# Reading a nanobody interface on a cupin barrel, change by change

A tyrosine on one strand of the target, with the nanobody's CDR3 loop wrapped against it, is the landmark of this site. The target is a Cupin 2 conserved barrel domain-containing protein from Dikarya, possibly just one domain of it.

Target sequence: MSNHANTDAEKEVSSWGFQKVFTFVDKPAAYYKPHRHDGLTTHLILNGELHVQFPEDDEPKKQTFGAGARVNVAPNRLHEVWVGKDGCTMVIGEEYDN

Starting nanobody: EVQLQASGGGLVQAGGSLRLSCAASRSLLYYYLSGWYRQAPGKQRELVASITHLGDTDYPDSVKGRFAISRDNAENTVYLQMNSLKPEDTAVYYCNTRDPYGVDFWGQGTQVTVSS

Folding the sequences together gives this model.
């Protein structure tokens, strides 16, 4: 188990009720095919962009999120992710049963 | 989608060592958490080691000091070094990795059997 010092952004995401909070720097133009997971997750964008689509929505639309945006993924909601060309730095919060 | 190939299991005498390998078909830089789990017959699957993208490791008390997890990002492989093995370590061992969007990927199991 590791317990490193939390940044202000990590403290903010923790204050939203997520027990597992970490910062991740994702690769430029990374792609994650549609998937689902059991728990609620959140992504607070600090730098760069994420492009996200929810294929099971009635009118799926790829949405772009930049710095300051909070991207939530509900339990079992199918989601597809593209990382911006300059990468994306984000604070991720996961609910505990995942 | 990533495919994980676990290997290195086998039969070993108590007190012995084994090294498990988990080769990923995609760069480990896509994943924030990798780990090894084990499951003995009639028991729930349990975590035995985890490592984050920052290199932070975690172990339950039952294996702490005996098992060591590591990541080789150049080889896209996660390792579990198991030392001072005991009969109660007998189980099928599974590797896992989790992406930053909350999705778990599992390898097929490799059997570890520790004889007394």
């Amino acid at each position: 188990m590791s317990n490193h010092a939390n940044t202000d952004a990590e403290k903010e995401v923790s204050s939203w009720g997520f027990q597992k909070v970490f910062t991740f720097v994702d690769k430029p133009a990374a792609y994650y095919k549609p998937h689902r997971h059991d728990g609620l997750t959140t992504h607070l964008i600090l730098n760069g962009e994420l492009h996200v689509q929810f294929p099971e929505d009635d009118e799926p639309k790829k949405q772009t999120f930049g710095a300051g945006a909070r991207v939530n993924v509900a339990p079992n909601r199918l989601h597809e992710v593209w990382v911006g060309k300059d990468g994306c730095t984000m604070v991720i919060g996961e609910e505990y049963d995942n | 989608e990533v495919q994980l190939q676990a290997s290195g299991g086998g039969l070993v005498q108590a007190g012995g060592s084994l090294r498990l390998s988990c080769a990923a078909s995609r760069s480990l830089l896509y994943y924030y958490l990798s780990g090894w789990y084990r499951q003995a017959p009639g028991k729930q699957r349990e975590l035995v080691a985890s490592i984050t993208h920052l290199g932070d490791t975690d172990y339950p008390d039952s294996v702490k000091g005996r098992f060591a997890i590591s990541r080789d990002n150049a080889e896209n492989t996660v390792y579990l070094q198991m030392n001072s093995l005991k009969p109660e370590d007998t189980a099928v061992y599974y590797c896992n990795t989790r992406d930053p969007y909350g999705v778990d990927f599992w390898g097929q199991g490799t059997q570890v059997t520790v004889s007394s």

All structures and binding outcomes here come from computation, and none is measured. Numbering is sequential along each chain. The landmark is target Tyr32; I label target residues as such, and all others belong to the binder. Each variant is built on the incumbent, the best design so far, and compared with it.

## p.Leu29Glu and p.Tyr31Gly

In CDR1, Leu29 grazes target Phe24 and Lys27, and Tyr31 grazes target Phe24. The binder bearing both changes is predicted to stick less well than the starting design. It has no reliable pose. With such light contacts at stake, the cost may lie in loop shape, which glycine loosens.

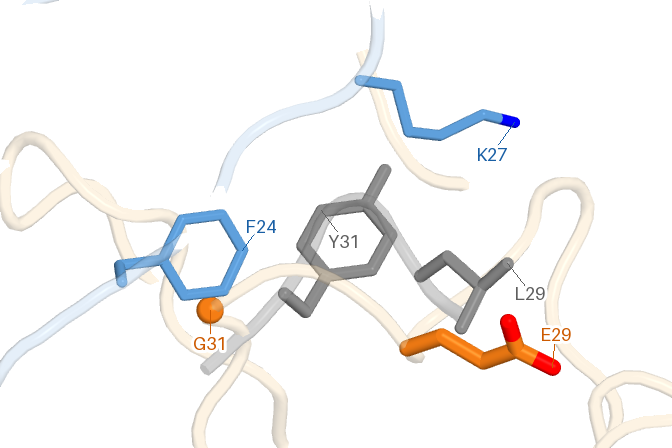
p.Leu29Glu and p.Tyr31Gly overlaid on the earlier pose near target Phe24 and Lys27, with old side chains gray, new ones orange and target residues blue. In every panel, a dashed line is a polar contact in that particular model; the text goes by what most predictions agree on, which may be fewer bonds.

## p.Asp99Glu and p.Pro100Thr

Both CDR3 residues rest against target Tyr32. Pro100 also touches target Phe24, and its backbone hydrogen-bonds to target His43. Due to these changes, the modelled interaction is severely undermined. No convincing placement emerges, perhaps because proline's ring holds the loop in its binding shape.

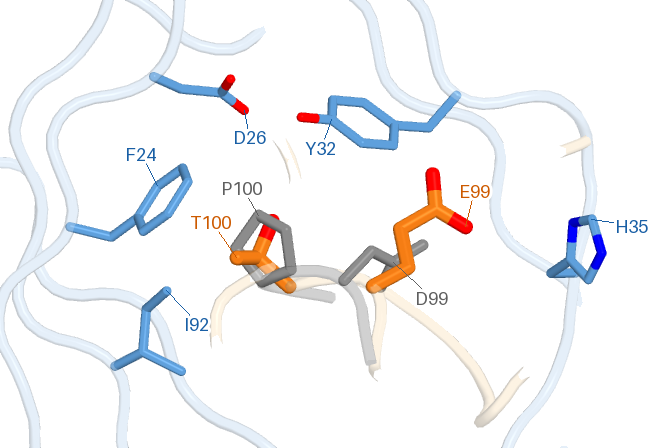
p.Asp99Glu and p.Pro100Thr overlaid on the earlier pose beside target Phe24 and Tyr32.

## p.Tyr30Pro and p.Tyr101His

Tyr30 in CDR1 leans on target Lys27. Tyr101 in CDR3 fills a pocket of target Tyr32, His43, Leu50, Val81 and Met90, hydrogen-bonding to target Asp26. With this pair, the predicted hold loosens sharply. The pose is uncertain; proline may distort CDR1 while the smaller histidine underfills the pocket.

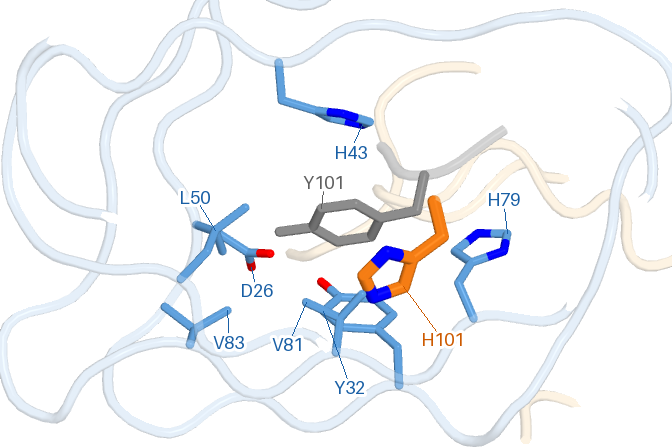
p.Tyr101His overlaid on the earlier pose among target Asp26, Tyr32, His43 and Val81.

## p.Arg98Asn and p.Asp99Glu

Arg98 in CDR3 forms a salt bridge with target Glu94, though it sits near the like charge of target Lys20. Asp99 touches target Tyr32. What this variant does to predicted binding is reduce it greatly. No dependable pose remains. Short, neutral asparagine cannot form a salt bridge, which plausibly contributes.

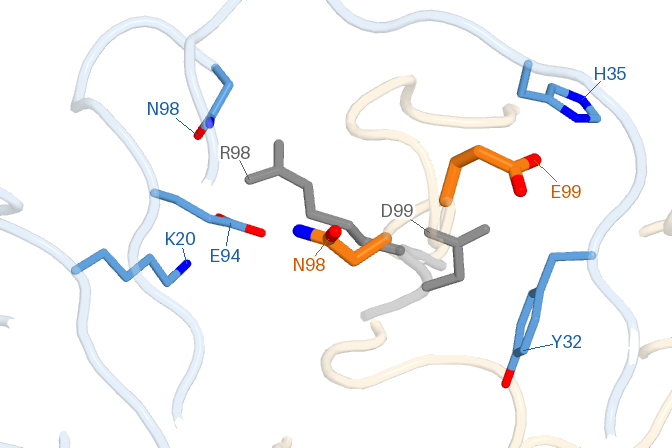
p.Arg98Asn and p.Asp99Glu overlaid on the earlier pose near target Lys20, Tyr32 and Glu94.

## p.Tyr31Phe and p.Val103Gln

Tyr31 brushes target Phe24, while Val103 in CDR3 lies against target His35. The binder bearing these changes is predicted to stick far better, and becomes the incumbent. Phe31 and Gln103 keep those same contacts, and Asp56 stops packing against target Ser2. Glutamine may suit a polar histidine neighbour, but the contacts don't explain so large a gain.

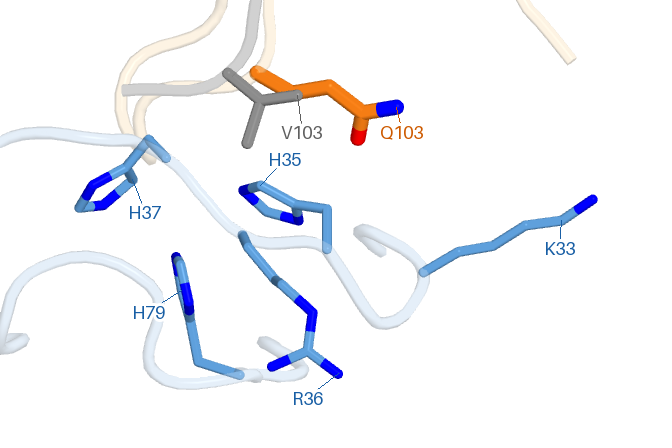
p.Val103Gln beside target Lys33, His35 and His37.

## p.Arg98Lys and p.Tyr101His

Arg98 pairs with target Glu94, and Tyr101 occupies the pocket. Due to these changes, the computed interaction is weakened. Lys98 finds no lasting partner. His101 keeps the bond to target Asp26 and most of the packing, but not that against target His43. Preserving charge and aromatic character apparently isn't enough; reach and shape may matter too.

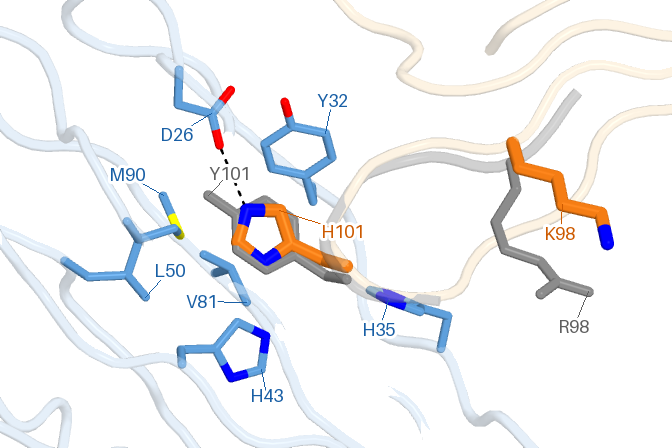
p.Arg98Lys and p.Tyr101His with target Asp26, Tyr32, His43 and Met90.

## p.Arg26Lys and p.Arg98Phe

Arg26 in CDR1 hydrogen-bonds to the backbone of target Tyr31, and Arg98 bridges to target Glu94. With both replaced, the predicted hold loosens drastically. The placement is unreliable. Phenylalanine offers a carboxylate no charge, and lysine has fewer hydrogen-bonding options than arginine, so either could be responsible.

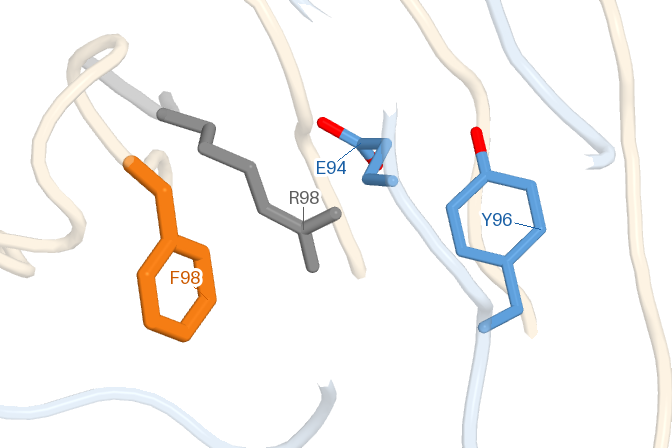
p.Arg98Phe near target Glu94 and Tyr96.

## p.Phe31Gln and p.Leu54Phe

Phe31 skims target Phe24. Leu54 in CDR2 touches target His4, and its backbone hydrogen-bonds to target Ser2. This variant reduces predicted binding by a wide margin. Gln31 makes no stable contact, and Phe54 only grazes target Phe22 and Thr23. Arg26 loses its backbone partner and nears the positive target Lys27, while Tyr30 picks up target Asp26. Both loops seem to sit less comfortably.

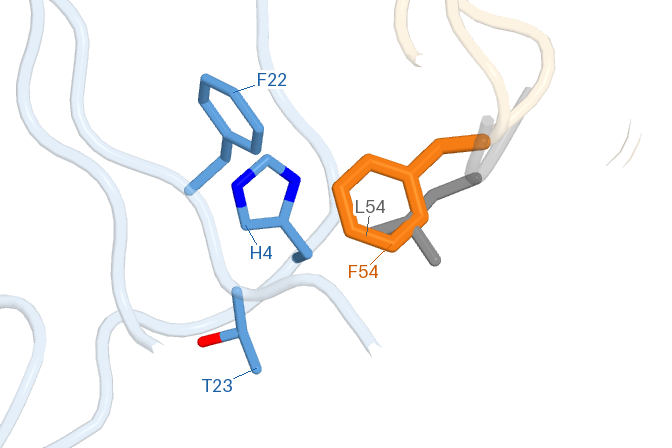
p.Leu54Phe near target His4, Phe22 and Thr23.

## p.Tyr30Phe and p.Leu54Arg

In the incumbent, Tyr30 lies against target Lys27, Ala30 and Tyr32, and Leu54 contacts target Ser2 and His4. The binder bearing these changes is expected to stick less well. Phe30 retains only target Lys27, and Arg54 trades leucine's contacts for a salt bridge with target Glu10. The new ion pair seemingly cannot repay the lost contacts.

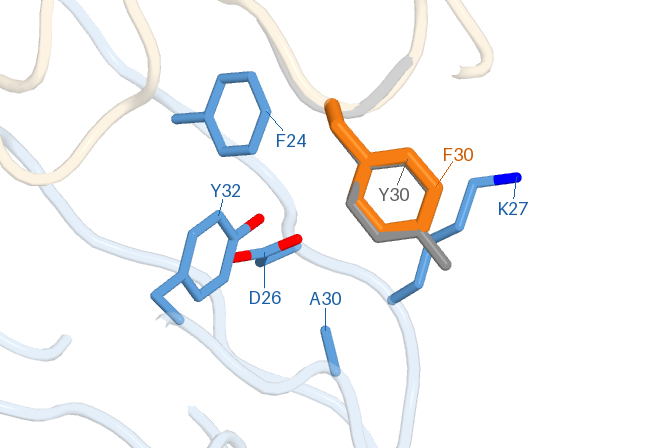
p.Tyr30Phe among target Lys27, Ala30 and Tyr32.

## p.Asp56Tyr and p.Tyr101Trp

Asp56 in CDR2 hydrogen-bonds to target Ser2 and His4, while Tyr101 bonds to target Asp26. Due to this pair, the modelled interaction is undermined. Trp101 keeps the pocket packing but loses the bond to target Asp26. Tyr56 has no consistent contact, and Leu54 leaves target His4. Extra aromatic bulk looks like a poor trade for hydrogen bonds.

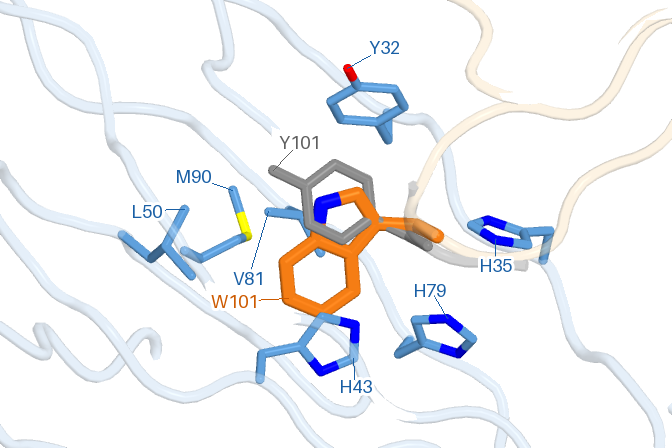
p.Tyr101Trp among target Tyr32, His43, Leu50, Val81 and Met90.

## p.Ser34Met and p.Thr52Asp

Neither Ser34 in CDR1 nor Thr52 in CDR2 touches the target consistently. With these changes, the predicted hold tightens, and both are carried forward. Met34 and Asp52 make no lasting contact either, so the interface doesn't explain the gain. They may support the loops from behind.

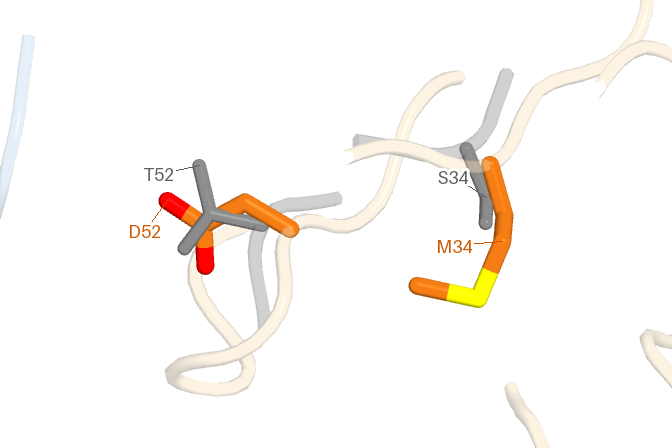
p.Ser34Met and p.Thr52Asp, with no target residue close enough to draw.

## p.Tyr32Phe and p.Leu54Trp

The binder's Tyr32, in CDR1, nestles against target Phe22, Phe24 and Glu94 and hydrogen-bonds to that glutamate. Leu54 touches target His4. The effect on computed binding is a steep reduction. No trustworthy pose results. Phenylalanine lacks the hydroxyl for that bond, and tryptophan may crowd CDR2.

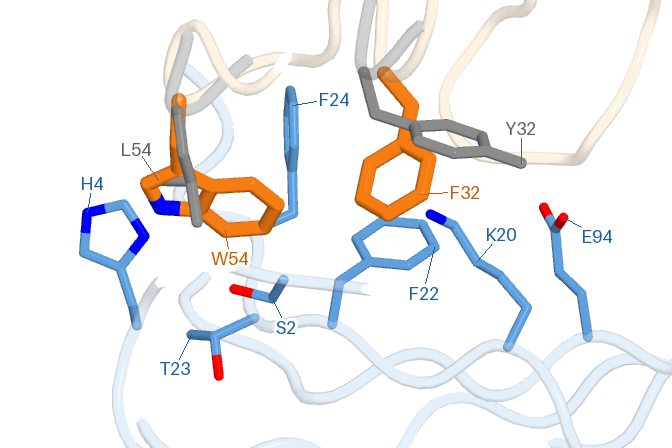
p.Tyr32Phe and p.Leu54Trp overlaid on the earlier pose near target His4, Phe22, Phe24 and Glu94.

## p.Tyr101His and p.Asp104Glu

Tyr101 sits in the pocket, while Asp104 in CDR3 has no regular target partner. The binder bearing this pair is predicted to stick far less well. His101 again loses its packing against target His43, Glu104 gains nothing, and Arg98 loses its salt bridge with target Glu94. The damage may therefore spread along the loop.

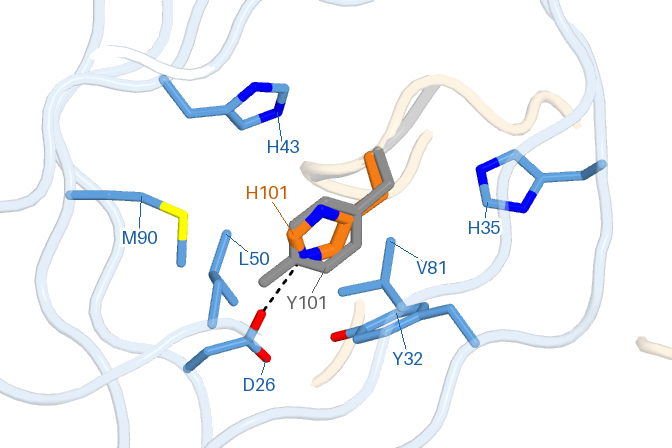
p.Tyr101His among target Asp26, Tyr32, His43 and Val81.

## p.Arg26Ile and p.Tyr101Asp

Arg26 bonds to the backbone of target Tyr31, and Tyr101 spans the pocket to target Asp26. Due to these changes, the predicted interaction is badly undermined. The pose is undetermined. Isoleucine's side chain cannot hydrogen-bond, and aspartate would bring negative charge into a partly greasy pocket that already has an acid.

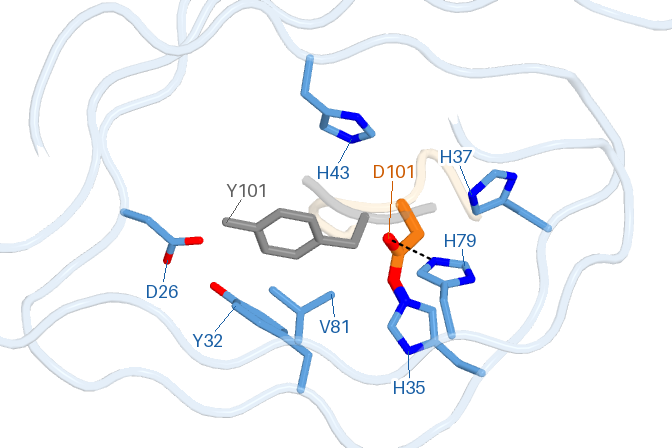
p.Tyr101Asp near target Asp26, Tyr32, His43 and Val81.

## p.His53Asn and p.Asp99Glu

His53 in CDR2 rests on target Phe22 and Phe24 and hydrogen-bonds to the backbone of target Thr23. Asp99 touches target Tyr32. With these changes, the modelled hold loosens greatly. No pose is convincing. Asparagine lacks a ring to lay against the phenylalanines, though Glu99, shared with other poor variants, is also suspect.

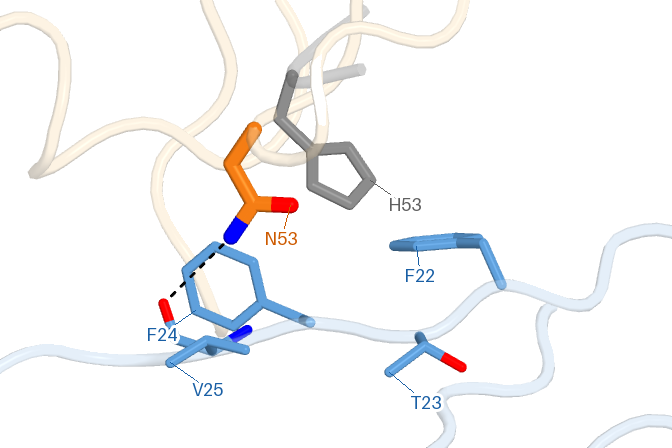
p.His53Asn beside target Phe22, Thr23 and Phe24.

## p.Pro100Leu and p.Tyr101Ile

Pro100 lies against target Phe24 and Tyr32, next to Tyr101 in the pocket. This variant cuts predicted binding heavily. It has no credible placement. Hydrophobicity alone seems insufficient, since these side chains supply neither proline's rigidity nor tyrosine's flat ring and hydroxyl.

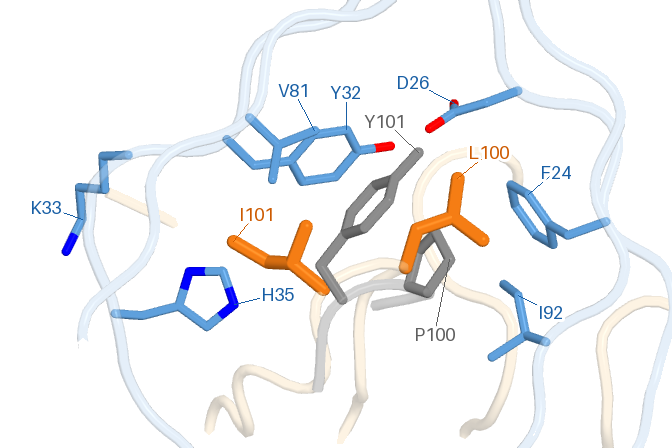
p.Pro100Leu and p.Tyr101Ile overlaid on the earlier pose near target Phe24, Asp26, Tyr32 and Val81.

## p.Leu54Tyr and p.Gly102Thr

Leu54 touches target His4, and Gly102 in CDR3 just brushes target His35 and His37. The binder bearing these changes is predicted to stick better, and takes over as incumbent. Tyr54 packs against target His4 and Phe22 and hydrogen-bonds to target Glu10 and the backbone of target Thr23. Thr102 meets target His37 and hydrogen-bonds to target Glu94, while Tyr30 loses target Tyr32. Both new residues plausibly help by combining packing with a hydroxyl, which phenylalanine, arginine and tryptophan lack at position 54.

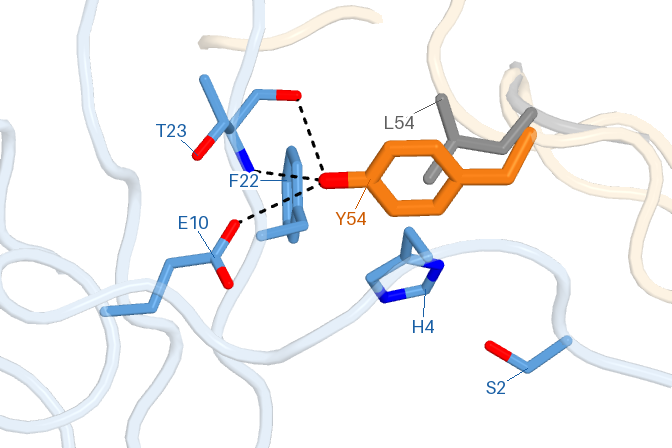
p.Leu54Tyr among target His4, Glu10, Phe22 and Thr23.

## p.Tyr30Gly and p.Pro100Gly

Tyr30 covers target Lys27 and Ala30, and Pro100 touches target Phe24 and Tyr32. Due to these changes, the computed interaction is severely weakened. No reliable pose is found. The glycines remove packing surface and probably leave both loops too flexible.

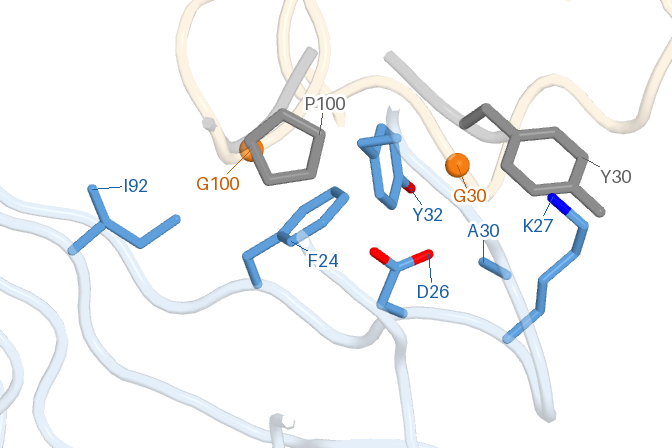
p.Tyr30Gly and p.Pro100Gly near target Phe24, Lys27, Ala30 and Tyr32.

## What this target wants

The best design carries p.Tyr31Phe, p.Ser34Met, p.Thr52Asp, p.Leu54Tyr, p.Gly102Thr and p.Val103Gln. It is predicted to bind far better than the start, with a confidently modelled interface.

Final sequence: EVQLQASGGGLVQAGGSLRLSCAASRSLLYFYLMGWYRQAPGKQRELVASIDHYGDTDYPDSVKGRFAISRDNAENTVYLQMNSLKPEDTAVYYCNTRDPYTQDFWGQGTQVTVSS

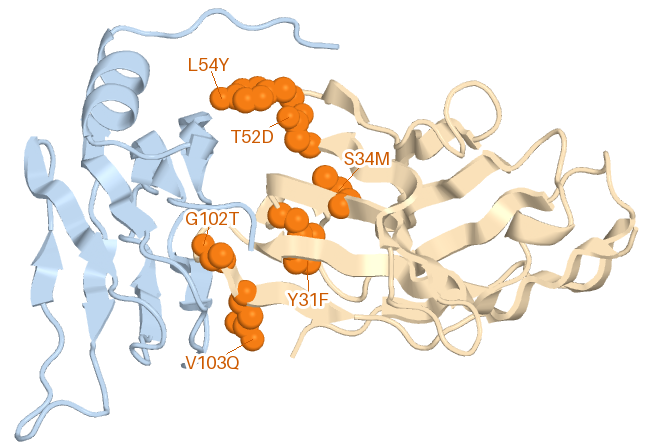
The final complex, with the target pale blue, the binder pale orange and side chains that differ from the start as orange spheres.

Every change came with a partner, so single-position preferences are inferences. The predictions favor a CDR3 built around Tyr101, whose ring fills the pocket while it hydrogen-bonds to target Asp26. Beside it they favor rigid Pro100 and short Asp99 against target Tyr32, with Arg98 paired to target Glu94. Polar Thr102 and Gln103 suit target His37 and His35, and in the final model Gln103 also hydrogen-bonds to the latter.

In the other loops, the predictions favor rings that can also hydrogen-bond, namely the binder's Tyr32, His53 and Tyr54, around target Phe22 and Phe24. They also favor keeping aromatic Tyr30 and Phe31, Arg26 for the backbone of target Tyr31, and Asp56 for target Ser2, with Met34 and Asp52 away from direct contact.

They disfavor glycine in place of the CDR1 aromatics or Pro100, aromatic bulk that sacrifices a hydrogen bond, and even conservative-looking swaps at positions 98 to 101.